# Mutations in a minibinder designed against a Bacteroidota shikimate kinase

The starting design, a 79-residue minibinder, sat against shikimate kinase from Bacteroidota through its first and third helices and its N-terminal loop. All structures and outcomes here were computed rather than measured, so every effect on binding is a prediction.

Target sequence: MIVFLIGYMGCGKSTVGEILANKIQYRFMDFDNYLEDSIGMSITETFKQKGEIFFRKQEYLHLEKLLELDHYVVALGGGTPCYGDNITRLTGANNAKVIYLKASVNTLTDRLYPEKSKRPLISHLDSKEALNDFIRKHLFERNYYYNQAQATINIDNLTPQQVADNIIEILS

Starting binder sequence: MSRFSLTLEEALEYARNVARRIRRYSDENGGVFDDIAREAEDLLREFIENPDGADETLDRILRLFFRYMEARNDYRRRQ

Structure prediction before any mutation:
């Protein structure tokens, strides 16, 4: 079995994914880090030097190979399930379990605001109110994809350990 | 049909970069991955010599990088 964690940036996919993988003795992969490693440059630099289409081709090709894995927990980038038919490919695979880590707009705002300078998509937003409005609109567009997950866990007011334990119950 | 296939130029650049980075890492670590580095370099040569087989060769490079990543992570864990 391969477990895919999806959700908006700031929902804790990699933190929860590492804990989950350790608890069930699976390997862990952060897919964005894997793509950067494979390409040999950051995603930001890839967009600048090679373009978004090149990155999405790399994403598509590597995702196809991931679907052959077993005993992996994979945290996907927030946009990966939202591009092309990627969510359909993930949910259509017999060996895959796609789990949406759902956080409220307020939780995401509170988590992302102190770190917004690190994220080009939101770095220009000058207030929590502006960030909250951006997240609300952006998440509304992405919910069409995230809600296609086979299971959803509301992560509000849960520790990463508690989220991982809820995932284990779903997998049982 | 893959609508996201790399062009021959994109695939060649990817293969060249993968081979170079594996060789560099192996050299910096006492030749621990010299066999994988040679495989990557052989695949790069195959790309250059047989462009008609580029899709199959790209698939082999993608799989080789995954093997390298797993082996490198296991090696790092033991260091």
């Amino acid at each position: 079995m391969i477990v895919f964690l999806i959700g908006y940036m700031g929902c804790g996919k990699s933190t929860v994914g590492e804990i989950l993988a350790n608890k069930i003795q699976y390997r862990f992969m952060d897919f964005d880090n894997y793509l950067e490693d494979s390409i040999g440059m950051s995603i930001t630099e890839t967009f600048k030097q090679k373009g978004e289409i090149f990155f999405r081709k790399q994403e598509y090709l590597h995702l196809e190979k991931l679907l052959e894995l077993d005993h992996y927990v994979v945290a996907l980038g927030g946009g990966t399930p939202c591009y092309g038919d990627n969510i359909t490919r993930l949910t259509g695979a017999n060996n895959a379990k796609v789990i949406y880590l759902k956080a409220s707009v307020n939780t995401l705002t509170d988590r992302l605001y102190p770190e917004k300078s690190k994220r080009p998509l939101i770095s220009h937003l000058d207030s929590k109110e502006a960030l909250n409005d951006f997240i609300r609109k952006h998440l509304f567009e992405r919910n069409y994809y995230y809600n296609q997950a086979q299971a959803t866990i509301n992560i509000d007011n849960l520790t990463p350990q508690q989220v991982a334990d809820n995932i284990i119950e779903i997998l049982s | 049909m893959s609508r996201f296939s790399l062009t021959l130029e994109e695939a060649l650049e990817y293969a060249r970069n993968v081979a170079r980075r594996i060789r560099r890492y192996s050299d910096e670590n006492g030749g621990v991955f010299d066999d994988i580095a040679r495989e990557a370099e052989d695949l790069l040569r195959e790309f250059i010599e047989n462009p008609d087989g580029a899709d199959e060769t790209l698939d082999r490079i993608l799989r080789l990088f995954f093997r390298y990543m797993e082996a490198r992570n296991d090696y790092r864990r033991r260091q």

The binder's loop and first helix lay against target F54, K57, Q58 and Y60, with the helix also reaching target D37 and S38. The third helix placed F65, F66 and M69 around target Y34, flanked by salt bridges to target R27, D37, K65 and E68. Each mutant was compared with the incumbent, the best design up to that point.

## F to M at position 4 and Y to Q at position 14

The modelled interaction became much weaker. In the binder's loop, M4 touched target R56, K57 and Y83 as well as Y60. On the first helix, however, Q14 hydrogen-bonded only to target S38, losing tyrosine's bond to H62 and its packing against Q58. The missing ring may have outweighed methionine's wider reach.

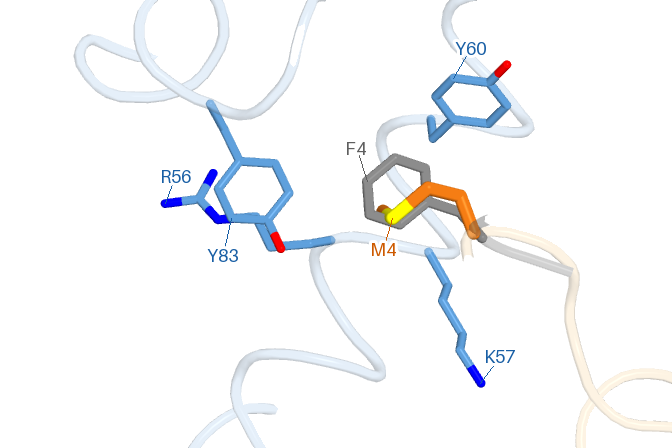
F to M at position 4 is shown near target R56, K57, Y60 and Y83, with the old side chain gray, the new one orange and target residues blue. These views use one predicted model apiece and draw its polar contacts as dashes; the text follows the consensus of the predictions, so the two can differ.

## L to W at position 6 and D to G at position 59

This mutant was predicted to bind far worse. The bulky W6 lay against target Q58 and L61 instead of F54 and K57. On the third helix, G59 gave up the salt bridge to target K65, and glycine also tends to destabilize helices. Either mutation could have been responsible.

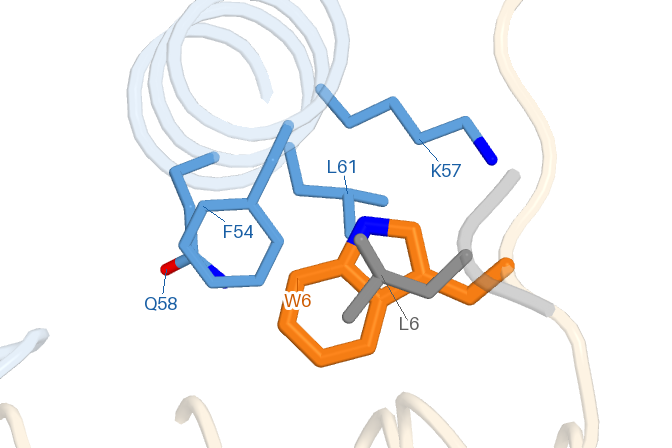
L to W at position 6 is shown with target F54, K57, Q58 and L61.

## R to F at position 3, E to D at position 10 and R to F at position 21

The mutant was greatly inferior by the score and could not be placed reliably on the target. Binder R3 had made no lasting contact, but E10 had paired with target K57, and R21 had hydrogen-bonded to the backbone of target D37 and S38. A shorter acid and a ring without hydrogen-bond donors plausibly undermined both attachments.

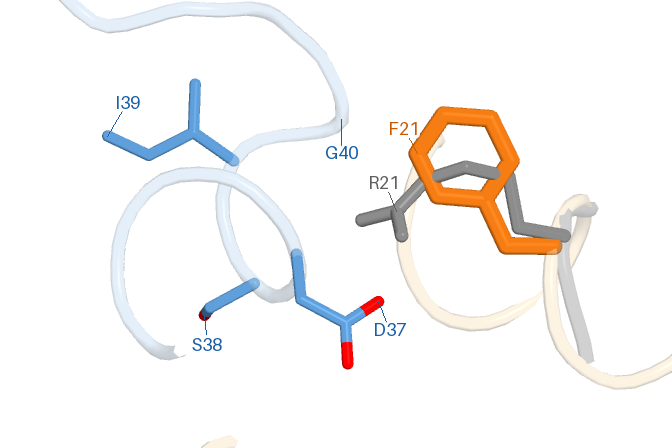
R to F at position 21, laid onto the earlier design's pose, is shown with target D37, S38, I39 and G40.

## R to M at position 3 and R to Q at position 72

The modelled interface deteriorated. Binder M3 only grazed target K57, while neutral Q72 on the third helix lost arginine's salt bridge to target D37. That lost charge pair was the likelier cause.

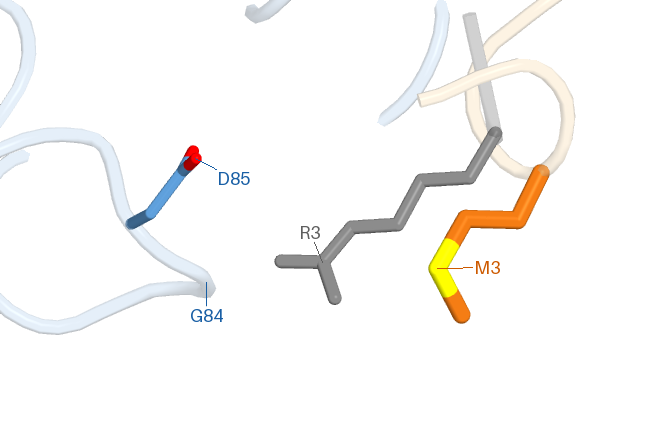
R to M at position 3 is shown with target G84 and D85.

## F to L at position 4 and E to N at position 70

Predicted binding was worse. Binder L4 still rested on target Y60. On the third helix, N70 kept a hydrogen bond to target Y72 but lost glutamate's packing there and its salt bridge to R27, as might be expected of a shorter, uncharged side chain.

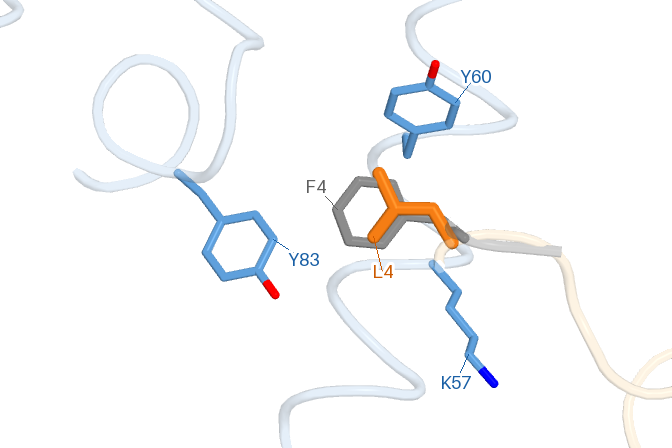
F to L at position 4 is shown with target K57, Y60 and Y83.

## F to L at position 66 and N to Q at position 73

The modelled interaction grew stronger, and this mutant became the incumbent. Binder L66 retained target Y34 and L69 while giving up M29 and Y72. Binder Q73 hydrogen-bonded to target R27, where asparagine had made no lasting contact, although binder E70 lost its salt bridge to that arginine. Glutamine's extra reach or leucine's fit may have helped.

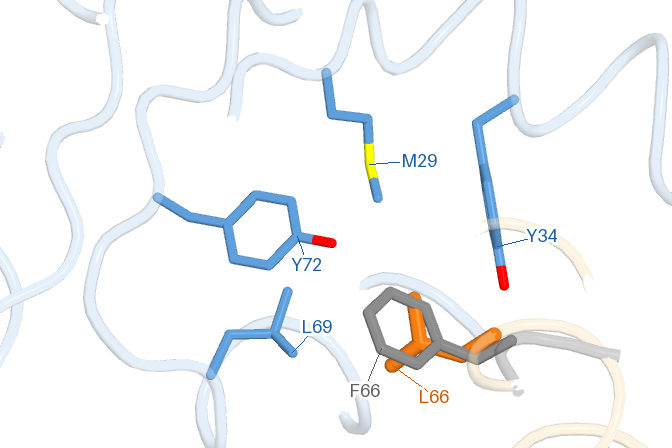
F to L at position 66 is shown with target M29, Y34, L69 and Y72.

## L to T at position 6 and L to S at position 66

The modelled interface deteriorated sharply. In the incumbent, binder L6 had lain against target F54, K57 and L61, whereas T6 merely brushed the last two. Binder S66 likewise scarcely reached target Y34 and L69. Small polar residues probably left both hydrophobic sites underfilled.

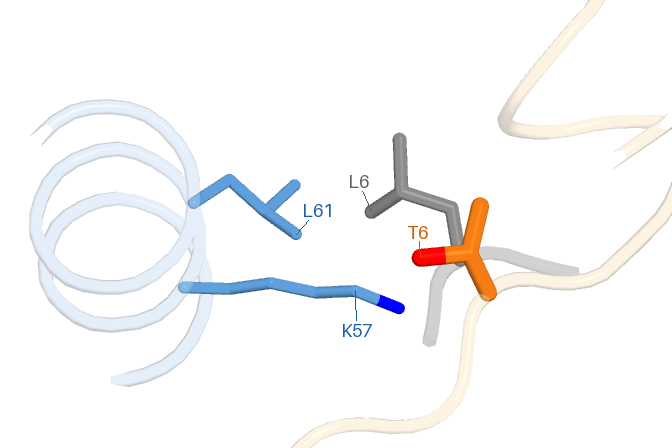
L to T at position 6 is shown with target K57 and L61, with the old binder laid onto the new pose.

## F to Y at position 4, Y to F at position 14 and N to H at position 17

By the score, this mutant was far inferior. Binder Y4 moved from target Y60 and Y83 to L61, and F14 contacted only target H62, without tyrosine's hydrogen bonds. Binder H17 gained bonds to the backbone of target D37, S38 and G40, but binder L6 and E10 both left target F54. The pattern suggested an unfavorable shift in pose.

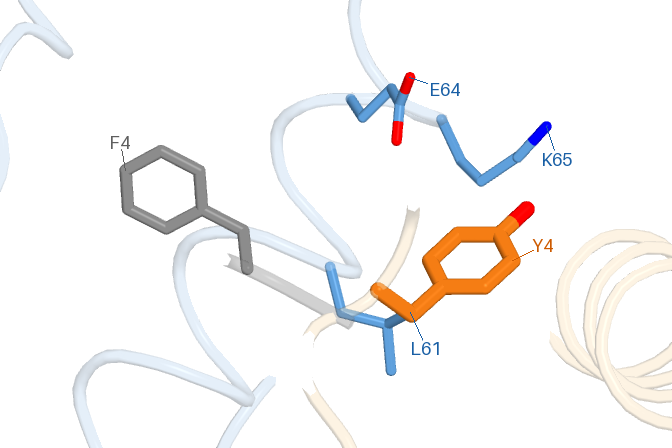
F to Y at position 4 is shown with target L61, E64 and K65, with the old binder laid onto the new pose.

## L to S at position 6, R to G at position 21 and L to N at position 62

Binding was predicted to be far worse, and no dependable pose emerged. The mutations removed the loop leucine, the arginine beside target D37, and a third-helix leucine that had covered target L61, H62 and K65. Losing all three supports together was probably too much.

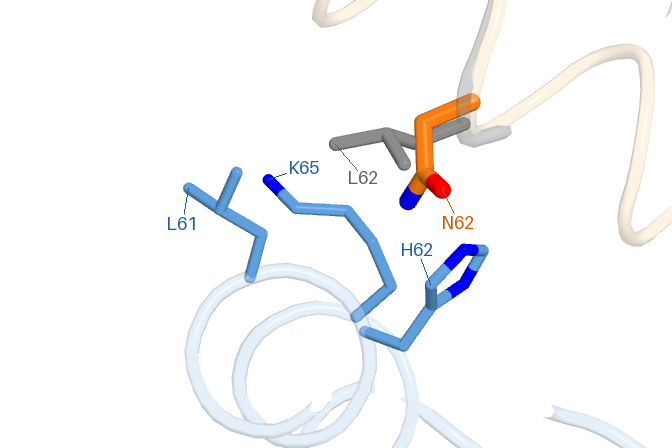
L to N at position 62, laid onto the earlier design's pose, is shown with target L61, H62 and K65.

## F to T at position 4, S to T at position 5 and L to W at position 66

The modelled interaction weakened greatly. Binder T4 kept target Y60 but lost Y83, and T5 preserved a backbone hydrogen bond to target K57. Binder W66 left target Y34 and lay against target M29, L66, L69 and Y72. Tryptophan may have been too large to sit beside Y34, though the smaller residue at position 4 could also have contributed.

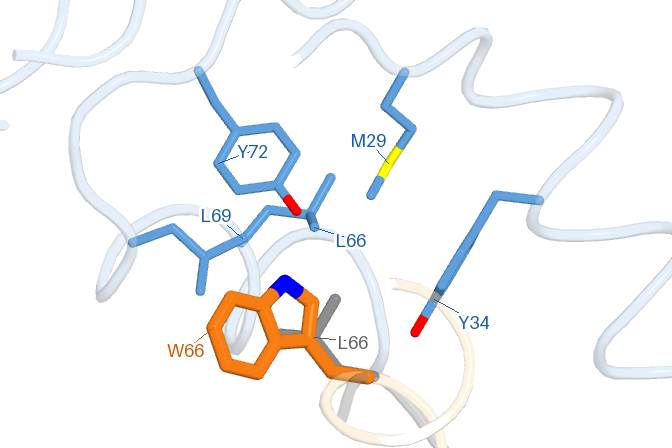
L to W at binder position 66 is shown with target M29, Y34, L66, L69 and Y72.

## S to D at position 5, E to W at position 10 and F to N at position 65

A large deterioration of the modelled interface followed. Binder D5 kept the backbone bond to target K57, but W10 traded the salt bridge with that lysine for packing against target Q58 and L61. Binder N65 hydrogen-bonded to target Y34 and S38 where phenylalanine had covered both, along with D37. The new contacts apparently could not replace a charge pair and a well-seated ring.

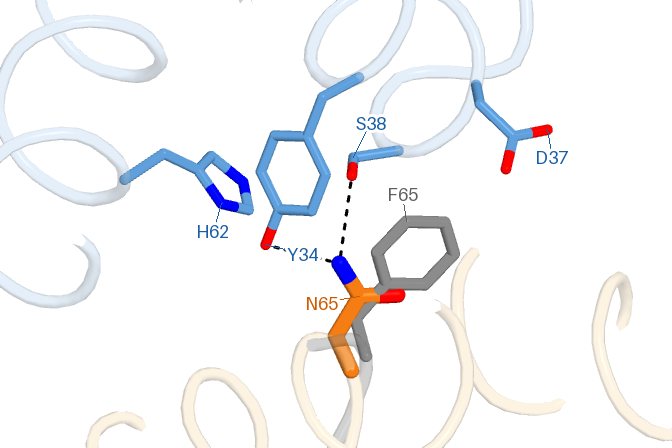
F to N at position 65 is shown with target Y34, D37, S38 and H62.

## Y to F at position 14, R to K at position 21 and M to F at position 69

This mutant was predicted to bind better and became the incumbent. Binder F14 lost tyrosine's hydrogen bonds but stayed against target S38 and Q58. Binder K21 lost arginine's backbone bonds but kept the salt bridge to target D37 that the incumbent had acquired. Binder F69 extended its packing from target Y34 to M29, which plausibly helped, and new hydrogen bonds involving backbone atoms formed at target R27, F28 and Y34. Because F14 had also appeared in a much poorer mutant, its effect was uncertain.

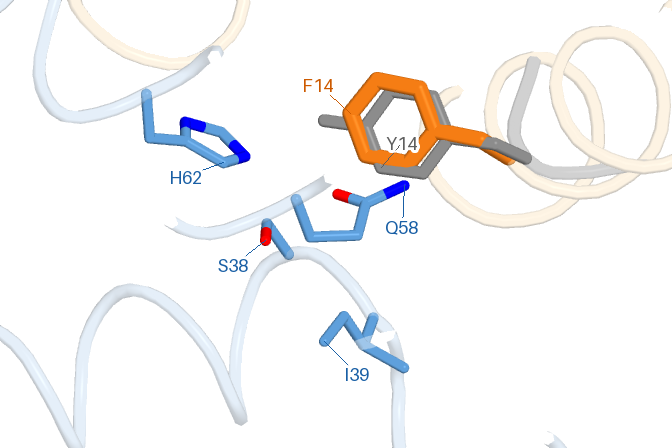
Y to F at position 14 is shown with target S38, I39, Q58 and H62.

## E to Q at position 10, N to L at position 17 and R to Q at position 77

The modelled interaction became far weaker. Binder Q10 reduced the salt bridge with target K57 to a hydrogen bond and left target F54. Binder L17 made only glancing contacts, and Q77 removed a positive charge near target R27. Since that removal should have eased repulsion, the loss of E10 was the likeliest explanation.

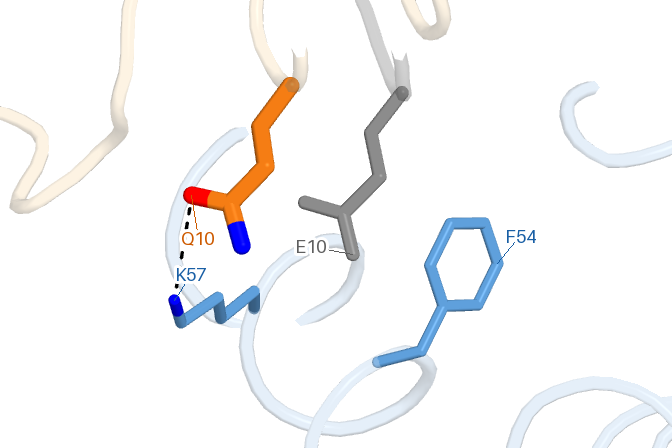
E to Q at position 10 is shown with target F54 and K57.

## R to L at position 3, E to F at position 13 and L to S at position 62

The modelled interface was essentially unchanged by the score, and the incumbent stayed. Binder L3 skimmed target K57. On the first helix, F13 exchanged a salt bridge to target K50 for packing against M41, K50 and F54. Binder S62 kept target L61 and K65 but lost H62, which binder F14 now touched. Gains and losses may have cancelled.

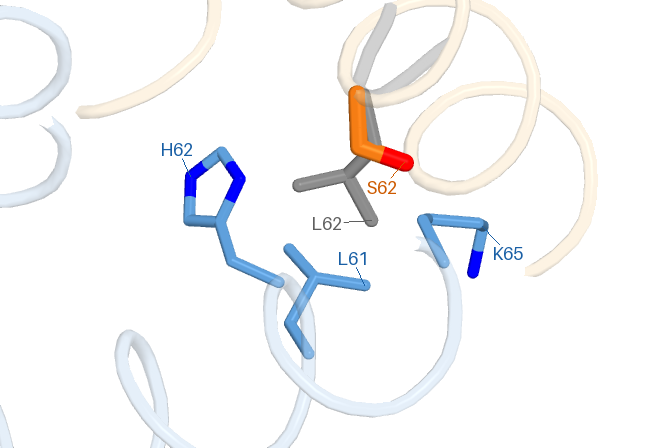
L to S at position 62 is shown with target L61, H62 and K65.

## D to S at position 59 and L to I at position 62

The mutant was inferior by the score. Binder I62 touched the same target residues as leucine, while S59 replaced the salt bridge to target K65 with a hydrogen bond. Hydrogen bonds involving backbone atoms at target Y34 and R27 also disappeared. The lost charge may have mattered, as may isoleucine's poorer suitability for a helix.

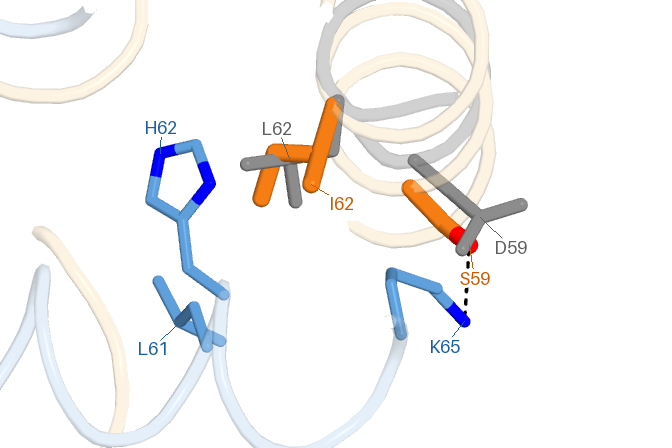
L to I at position 62 and D to S at position 59 are shown with target L61, H62 and K65.

## The final design and what the predictions favor

The best design carried F14, K21, L66, F69 and Q73. It was superior to the start by the score, and its interface was predicted with confidence.

Final binder sequence: MSRFSLTLEEALEFARNVARKIRRYSDENGGVFDDIAREAEDLLREFIENPDGADETLDRILRLFLRYFEARQDYRRRQ

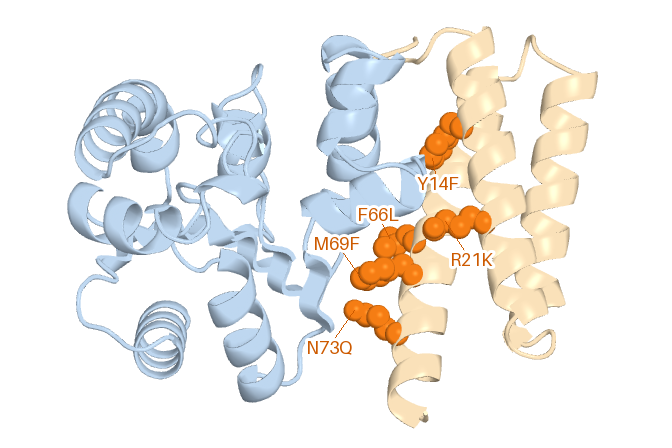
The final complex is shown with the target pale blue, the binder pale orange and side chains that differ from the start as orange spheres.

Every mutant combined several mutations, so preferences at single positions remained inferences. The predictions favored a hydrophobic cluster around target Y34, with aromatic rings at binder positions 65 and 69 and leucine at 66. They also favored binder F4 and L6 against the target's Y60, K57 and L61, and a ring at position 14 against target S38 and Q58.

Around this packing, they favored acids at binder positions 10, 59 and 70, facing target K57, K65 and R27, basic residues at 21 and 72 beside target D37, and glutamine at 73 reaching target R27. Positions 13 and 62 appeared more tolerant, at least when changed together. The changes to avoid were neutralizing the favored charges, placing small polar residues at 6, 65 or 66, and introducing tryptophan at 6, 10 or 66.